Binding a surface rich in carboxylates poses a chemical problem: charged groups are well solvated by water, and a partner that covers them must replace what it takes away. The site considered here, on a nuclease A inhibitor family protein from Hymenobacteraceae, consists mostly of acidic loops, with a few lysines and hydrophobic side chains among them.

Target sequence: MNQEQLKQELKKAADGLLMLSETEEAIECFFHEKPDHEPFTPDLVVKWAGKPAGKKVEVQELDYFFRNMVREDPDEGPQQHEQAARFRNLVATLKELLQDVKVYKIDEIGVDVYILGRTPDGDYAGYKTIVVET

The starting design was a helical minibinder of 79 residues: NEENLSGLSRAELRRRTRRLLKRTRREFRRFLKRFRRAIARRRRGEEGAMSEEEYQEYMRVYEELRVEIRALMAFLFRQ

Computed backbone of the complex, before any changes:
Amino acid sequence: MNQEQLKQELKKAADGLLMLSETEEAIECFFHEKPDHEPFTPDLVVKWAGKPAGKKVEVQELDYFFRNMVREDPDEGPQQHEQAARFRNLVATLKELLQDVKVYKIDEIGVDVYILGRTPDGDYAGYKTIVVET
Amino acid sequence: NEENLSGLSRAELRRRTRRLLKRTRREFRRFLKRFRRAIARRRRGEEGAMSEEEYQEYMRVYEELRVEIRALMAFLFRQ
Repeated sequence: MNQEQLKQELKKAADGLLMLSETEEAIECFFHEKPDHEPFTPDLVVKWAGKPAGKKVEVQELDYFFRNMVREDPDEGPQQHEQAARFRNLVATLKELLQDVKVYKIDEIGVDVYILGRTPDGDYAGYKTIVVET
Repeated sequence: NEENLSGLSRAELRRRTRRLLKRTRREFRRFLKRFRRAIARRRRGEEGAMSEEEYQEYMRVYEELRVEIRALMAFLFRQ
């Protein structure tokens, strides 16, 4: 699969899907070339996001971040269950297309969240979104 | 009704608190959209963008709403 096909599959998996928290936020595709002269560190995601250096970054495992989004709650209706199925597909797509997928949470007004893994070419791809918790 | 809220049953008080929580969350969501939009405009370098004083006022309101939501949640889910 070439990189343009990979980007299209990522876009398709997130199409029409919203990140739900205290707010409803878009899930946008994200891509960045691998770093040229330095090893990857989570602090690079802050730079890629255009945020001031020194912002705190928390790293989470992919399955842990999505743990409550992929589960069907019997007290919820068909719409919520369909959404859980959409998130299960999103997680499966990330794992299929990318390597070492992690979730990078940047401390900002509302948490900026980057869900990124390595492409076959060694670049970084995935999603960016916002999660607001109180 | 001119009667004190302390005259309400426990169940009615919890129902009113749940309604207040819903309204406050809605207000918080609307406020956040405004605040993040203002931040984005300032980051783009737009003329007339939010001042530092305005940013600090937004921050004060942001924290106040978070505290209020946490307090309402704590009341409803303590037991």

All structures and binding effects described here were computed, and none is an experimental observation. Each round made changes to the best binder so far, called the parent, and compared the result with it.

## Round 1: Y62->M

Y62->M, in the binder's third helix, was predicted to weaken binding. It replaced an aromatic ring with a flexible thioether chain. Neither the starting design nor the variant could be placed reliably on the target, so no contact explained the difference.

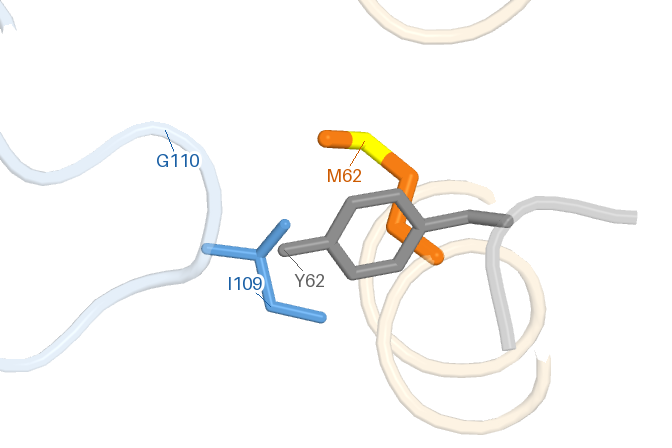
Y62->M with target I109 and G110; in the close-ups the old side chain is gray, the new one orange and the target's residues blue. Only one of the repeated predictions is pictured each time, with dashes for its possible hydrogen bonds; a bond that most other predictions lack is treated as absent in the text.

## Round 2: R25->L

R25->L, in the second helix, was disfavored by the calculation. Removing a positive charge may have been costly against an acidic target, although the binding mode remained too uncertain to tell.

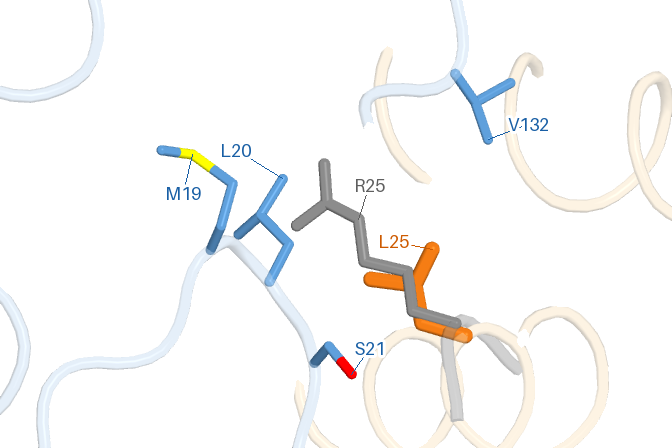
R25->L with target M19, L20, S21 and V132.

## Round 3: R29->Y/R36->E

R29->Y/R36->E gave a poorer predicted binder. The second helix lost two arginines and gained a ring and a negative charge. No dependable complex emerged, and the effects of the two changes could not be separated.

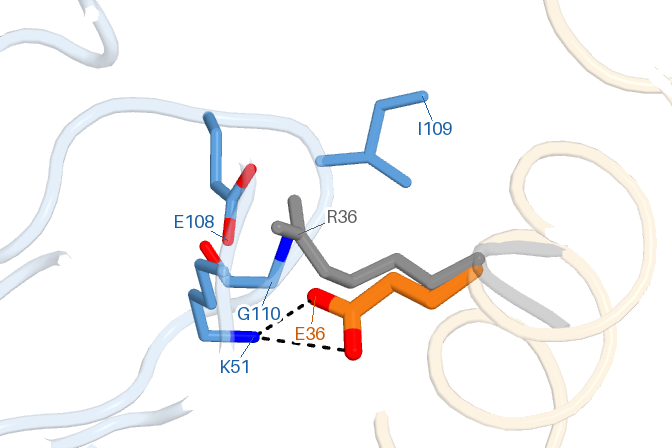
R36->E with target K51, E108, I109 and G110.

## Round 4: R36->Q

With R36->Q alone, predicted binding was reduced. Glutamine can still donate hydrogen bonds, but it is shorter than arginine and uncharged. The placement of the binder was again unresolved.

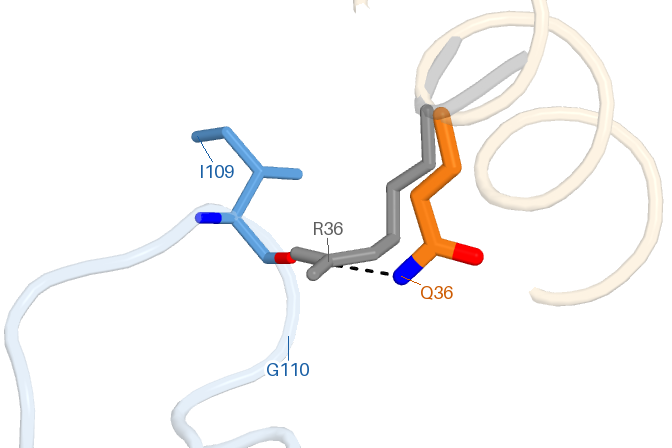
R36->Q with target I109 and G110.

## Round 5: R36->G

R36->G was also predicted to bind more weakly. Glycine removes the side chain and tends to destabilize helices. There were no trustworthy contacts to interpret, but the results at this position together suggested that the arginine itself was useful. The starting design remained the parent.

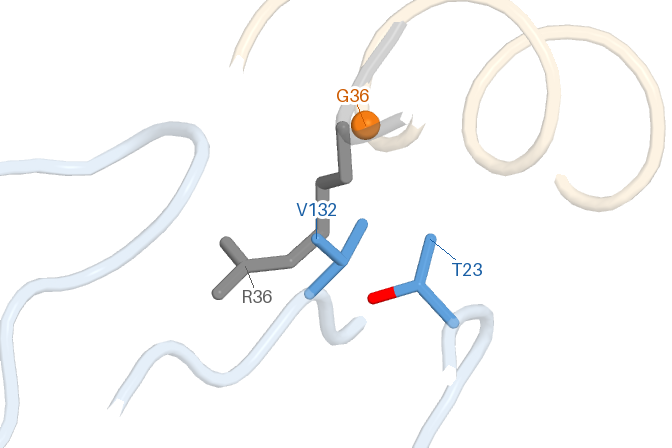
R36->G with target T23 and V132.

## Round 6: R43->E

R43->E was predicted to strengthen binding, and the binder now took up a well-defined position. The new glutamate, late in the second helix, formed salt bridges with target K51 and K55 and packed against P52, though it also lay near the like charge of D107. Reversing the charge plausibly suited this basic patch of an otherwise acidic site. The variant became the parent.

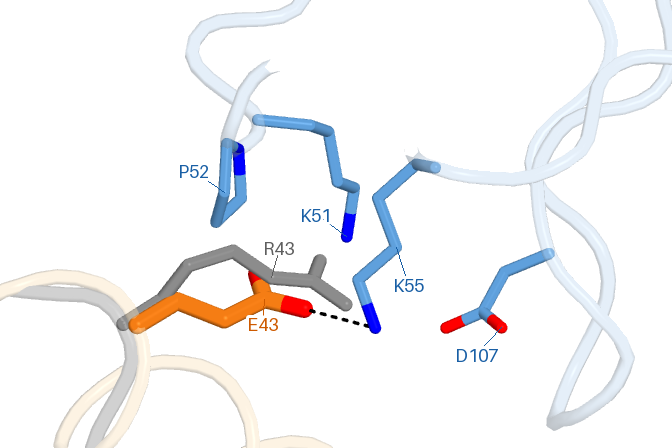
R43->E with target K51, P52, K55 and D107.

## Round 7: R29->S

R29->S was strongly favored by the calculation. The arginine, in the second helix, had rested against target T23, whereas the serine hydrogen-bonded to E25 and the backbone of E24 in the same loop.

The whole binder also shifted. Its R18 gained a salt bridge to target E76, and its R25 gave up a salt bridge to target E22 for packing on T23 and a hydrogen bond to the S21 backbone. Binder L32 left target V132, and binder E43 moved away from target D107. A smaller side chain may have let the helix settle better against the loop. The change was carried forward.

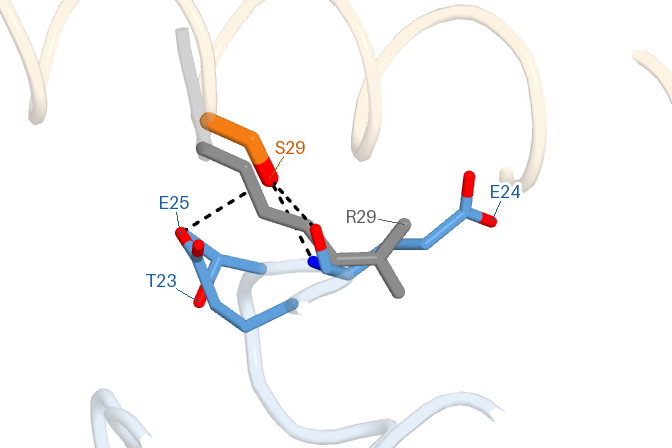
R29->S with target T23, E24 and E25.

## Round 8: F35->T

F35->T greatly reduced predicted binding. The phenylalanine, in the second helix, had packed against target I109, and the threonine made no lasting contact. A short, polar side chain probably could not cover this hydrophobic residue, and its branching is also less suited to a helix.

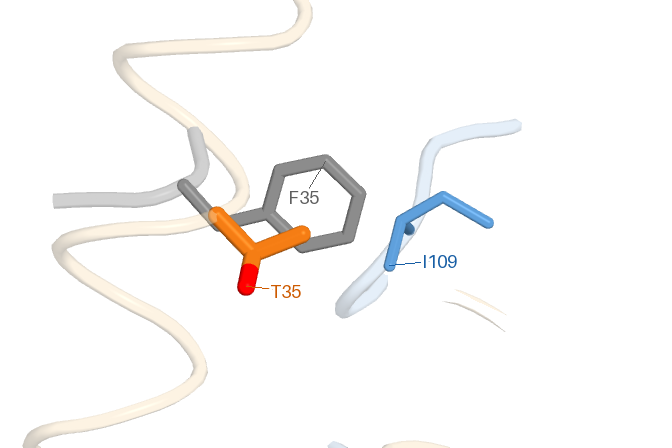
F35->T with target I109.

## Round 9: S29->G/E43->K

S29->G/E43->K left predicted binding essentially unchanged. Glycine lost the serine's hydrogen bonds and only grazed target T23 and E25. Lysine lost the glutamate's contacts with target P52 and K55, but also ended its unfavorable closeness to E108. Elsewhere, binder K33 gained a salt bridge to target E25, while binder R26 lost its packing on E24 and binder R36 its hydrogen bond to the G110 backbone.

Gains and losses may have canceled. The result suggested that small size mattered more than the hydroxyl at position 29, and that an acid at 43 was not indispensable in this background. The parent was kept.

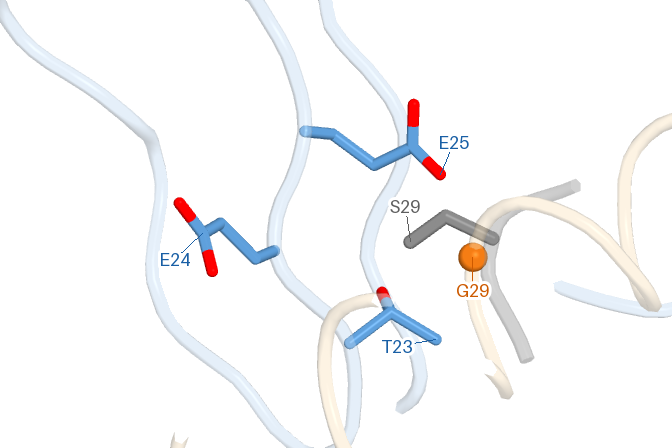
S29->G with target T23, E24 and E25.

## Round 10: R36->I/R70->Y

R36->I/R70->Y was a much poorer predicted binder, with no reliable placement on the target. In the parent, R36 lay near the like charge of target K51, but it formed a salt bridge with D112, hydrogen-bonded to the backbone of I109 and G110, and packed on I109 and I130. Binder R70, in the third helix, paired with target E22. Neither replacement could form a salt bridge, and either or both could have caused the loss.

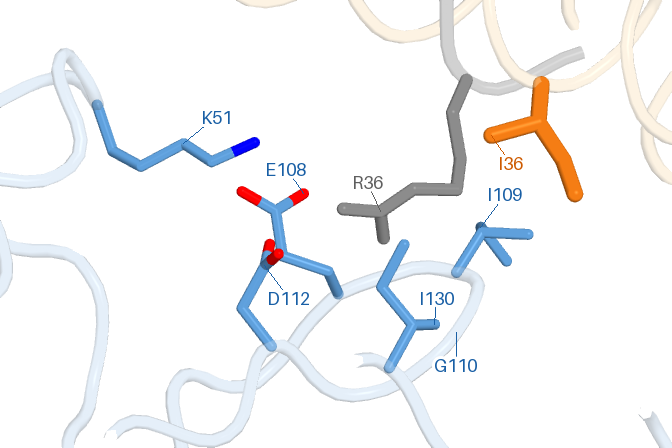
R36->I with target K51, E108, I109, G110, D112 and I130.

## Round 11: R26->K

R26->K made no appreciable difference to predicted binding. Both residues packed against target E24 from the second helix, so a long, positive side chain of either kind seemed adequate. The parent retained arginine.

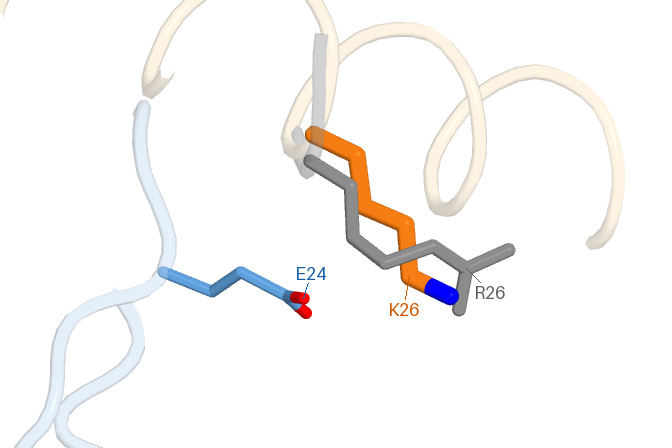
R26->K with target E24.

## Round 12: F28->Q/R70->Y

F28->Q/R70->Y was predicted to weaken binding sharply, and the complex became uncertain. In the parent, F28 of the second helix packed against target E22, T23 and V132, while R70 neutralized E22. The changes thus removed both an aromatic cover and a countercharge from the same loop. Because R70->Y was never tried alone, its share of the damage was unknown.

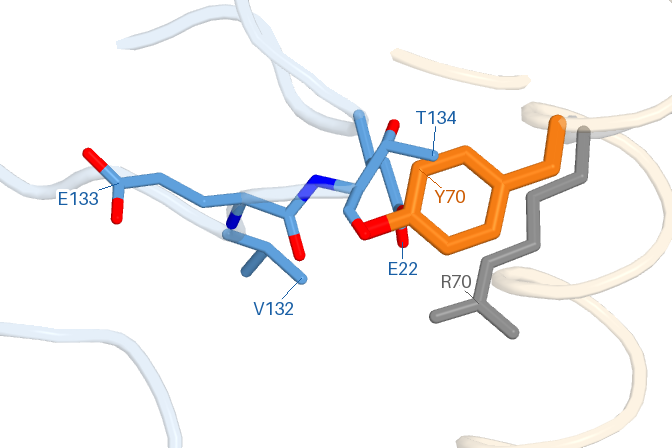
R70->Y with target E22, V132, E133 and T134.

## Round 13: I69->A/F77->Y

I69->A/F77->Y, both in the third helix, was predicted to bind more tightly. Alanine packed on target E22 as isoleucine had. The tyrosine only brushed target D73 and E76, much as phenylalanine had brushed E76. The clearer difference was that binder M73 now packed against target S21 and E22. Less bulk at position 69 may have allowed a closer approach, but neither change was tested separately. Both entered the new parent.

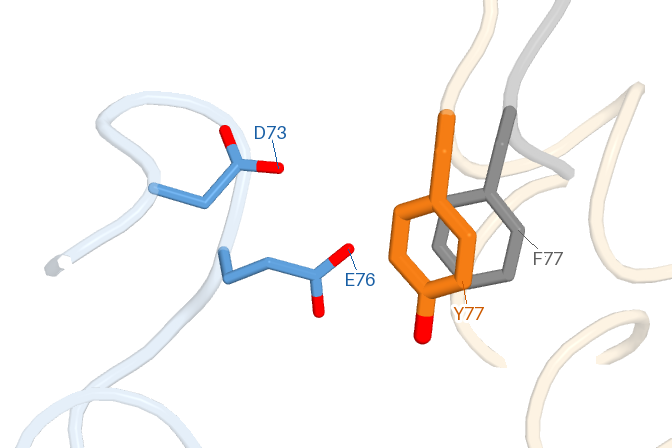
F77->Y with target D73 and E76.

## Round 14: E64->A

After E64->A, predicted binding was about the same. Neither side chain at this third-helix position engaged the target consistently, and removing a negative charge there brought no evident benefit. The change was not kept.

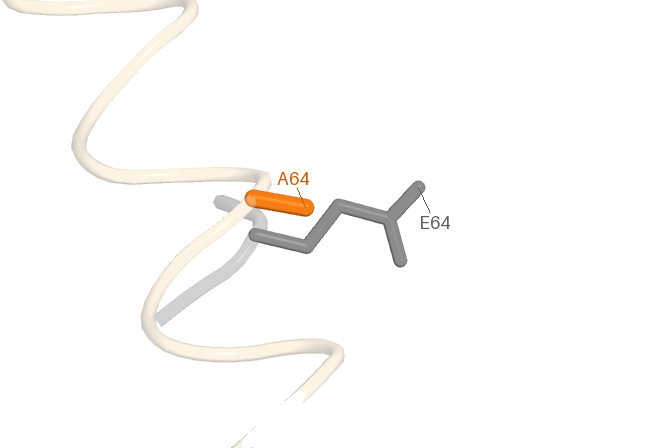
E64->A, with no target residue near enough to be drawn.

## Round 15: K22->S/E53->A

The calculation neither favored nor disfavored K22->S/E53->A. Binder K22, in the second helix, had formed a salt bridge with target E24, which the serine scarcely reached, and binder S29 lost its hydrogen bond to target E25. Position 53, in the third helix, made no stable contact in either form. The lost polar interactions appeared dispensable, perhaps because water could replace them. The parent stood.

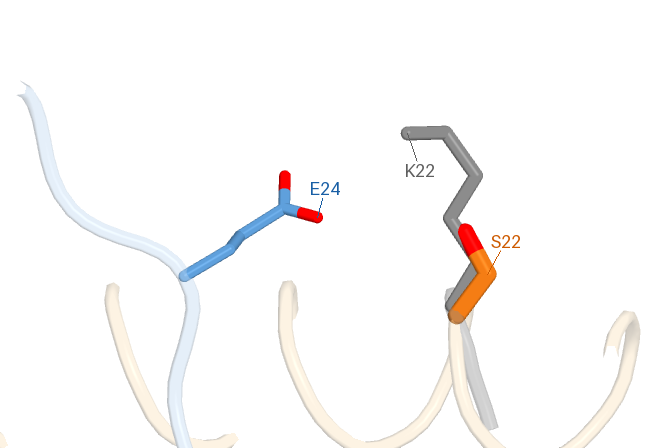
K22->S with target E24.

## Round 16: E47->P/E57->A

E47->P/E57->A was predicted to bind about as well as the parent and was not adopted. Position 47 lay in a binder loop, where proline is more easily accommodated, and position 57 in the third helix. Neither had a persistent target contact before or after.

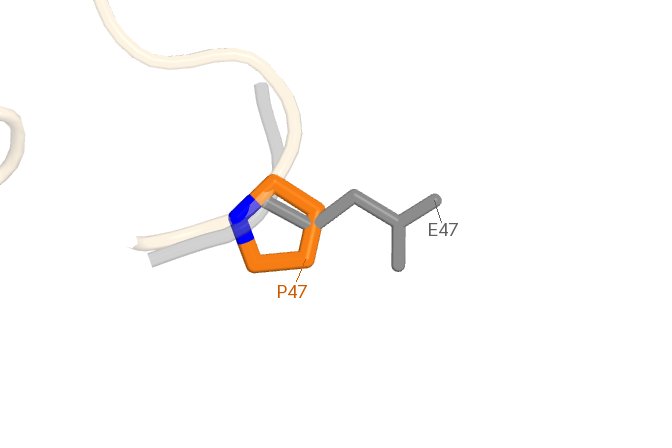
E47->P, with no target residue near enough to be drawn.

## Round 17: R36->A/R66->F

R36->A/R66->F was heavily disfavored by the calculation and left no convincing binding mode. Alanine could not reproduce the interactions of R36 with target D112, I130 and the backbone of I109 and G110. Binder R66, in the third helix, had packed on target E22 and V132 and formed a salt bridge with E22; phenylalanine offered bulk without charge. The loss fitted the earlier results at position 36, but the contribution of R66 was not isolated.

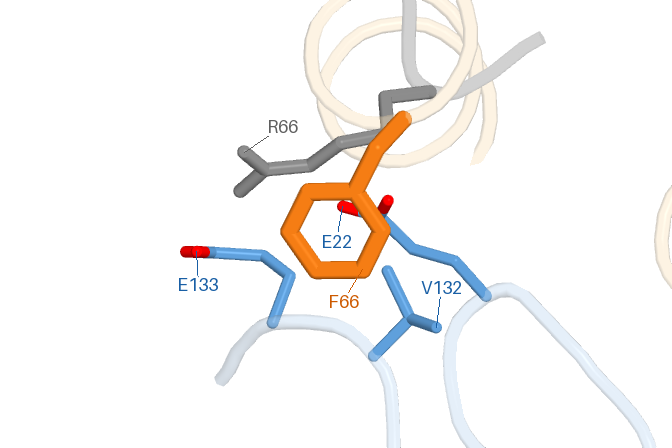
R66->F with target E22, V132 and E133.

## Round 18: M73->N

M73->N reduced predicted binding. The methionine had packed against target S21 and E22, whereas the shorter, polar asparagine held no contact. Binder R66 and R70 also lost their salt bridges to target E22, suggesting that the methionine helped to seat the third helix where those pairs could form.

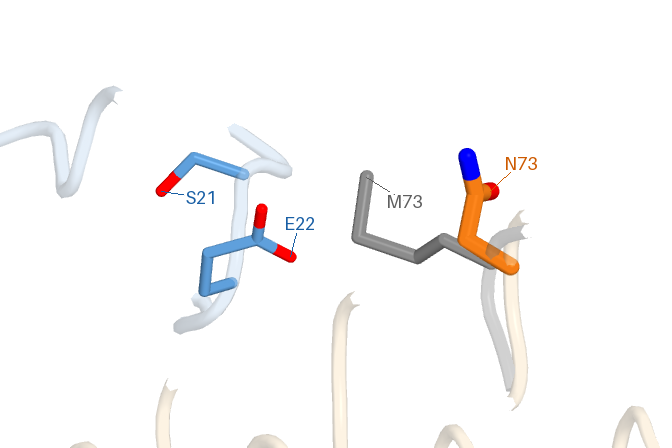
M73->N with target S21 and E22.

## The resulting design

The best design came from round 13 and carried R29->S/R43->E/I69->A/F77->Y. It was a far better predicted binder than the start, with a confidently modelled interface.

Its sequence: NEENLSGLSRAELRRRTRRLLKRTRREFSRFLKRFRRAIARRERGEEGAMSEEEYQEYMRVYEELRVEARALMAFLYRQ

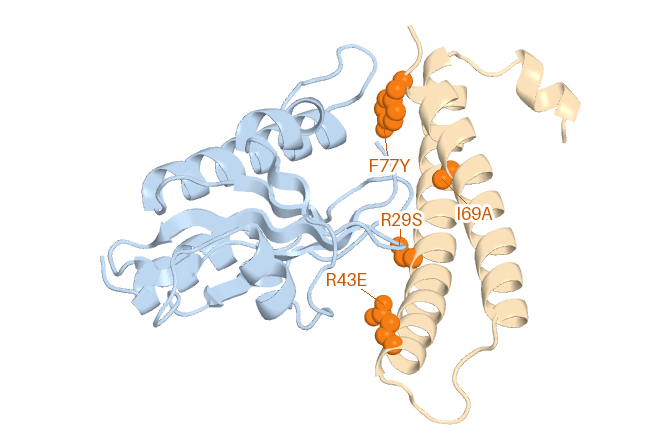
The final complex, with the target in pale blue, the binder in pale orange and the side chains that differ from the start as orange spheres.

## What the target asked of a binder

The predictions favored hydrophobic cover for target I109, supplied by binder L32, F35, I39, M59 and Y62, with the clearest evidence for a large nonpolar side chain at 35. Beside this cluster they favored arginine at binder position 36, which combined a salt bridge to target D112 with backbone hydrogen bonds. Every variant that replaced it was a poorer predicted binder.

At the target loop from L20 to E25, the calculations favored a small residue at binder position 29 and methionine over asparagine at 73. Binder F28, R66 and R70 surrounded target E22 with packing and positive charge, although they were only tested in paired changes, as were the favored A69 and Y77. Binder R25 also lay along this loop, while R10, R14 and R18 paired with target D75 and E76.

Glutamate at binder position 43 suited the target's lysine patch, though it later appeared replaceable. Positions 22, 26, 47, 53, 57 and 64 tolerated the changes tried. The predictions argued against bulk at 29, short polar side chains at 35 and 73, and stripping away the arginines that met target D112 and E22.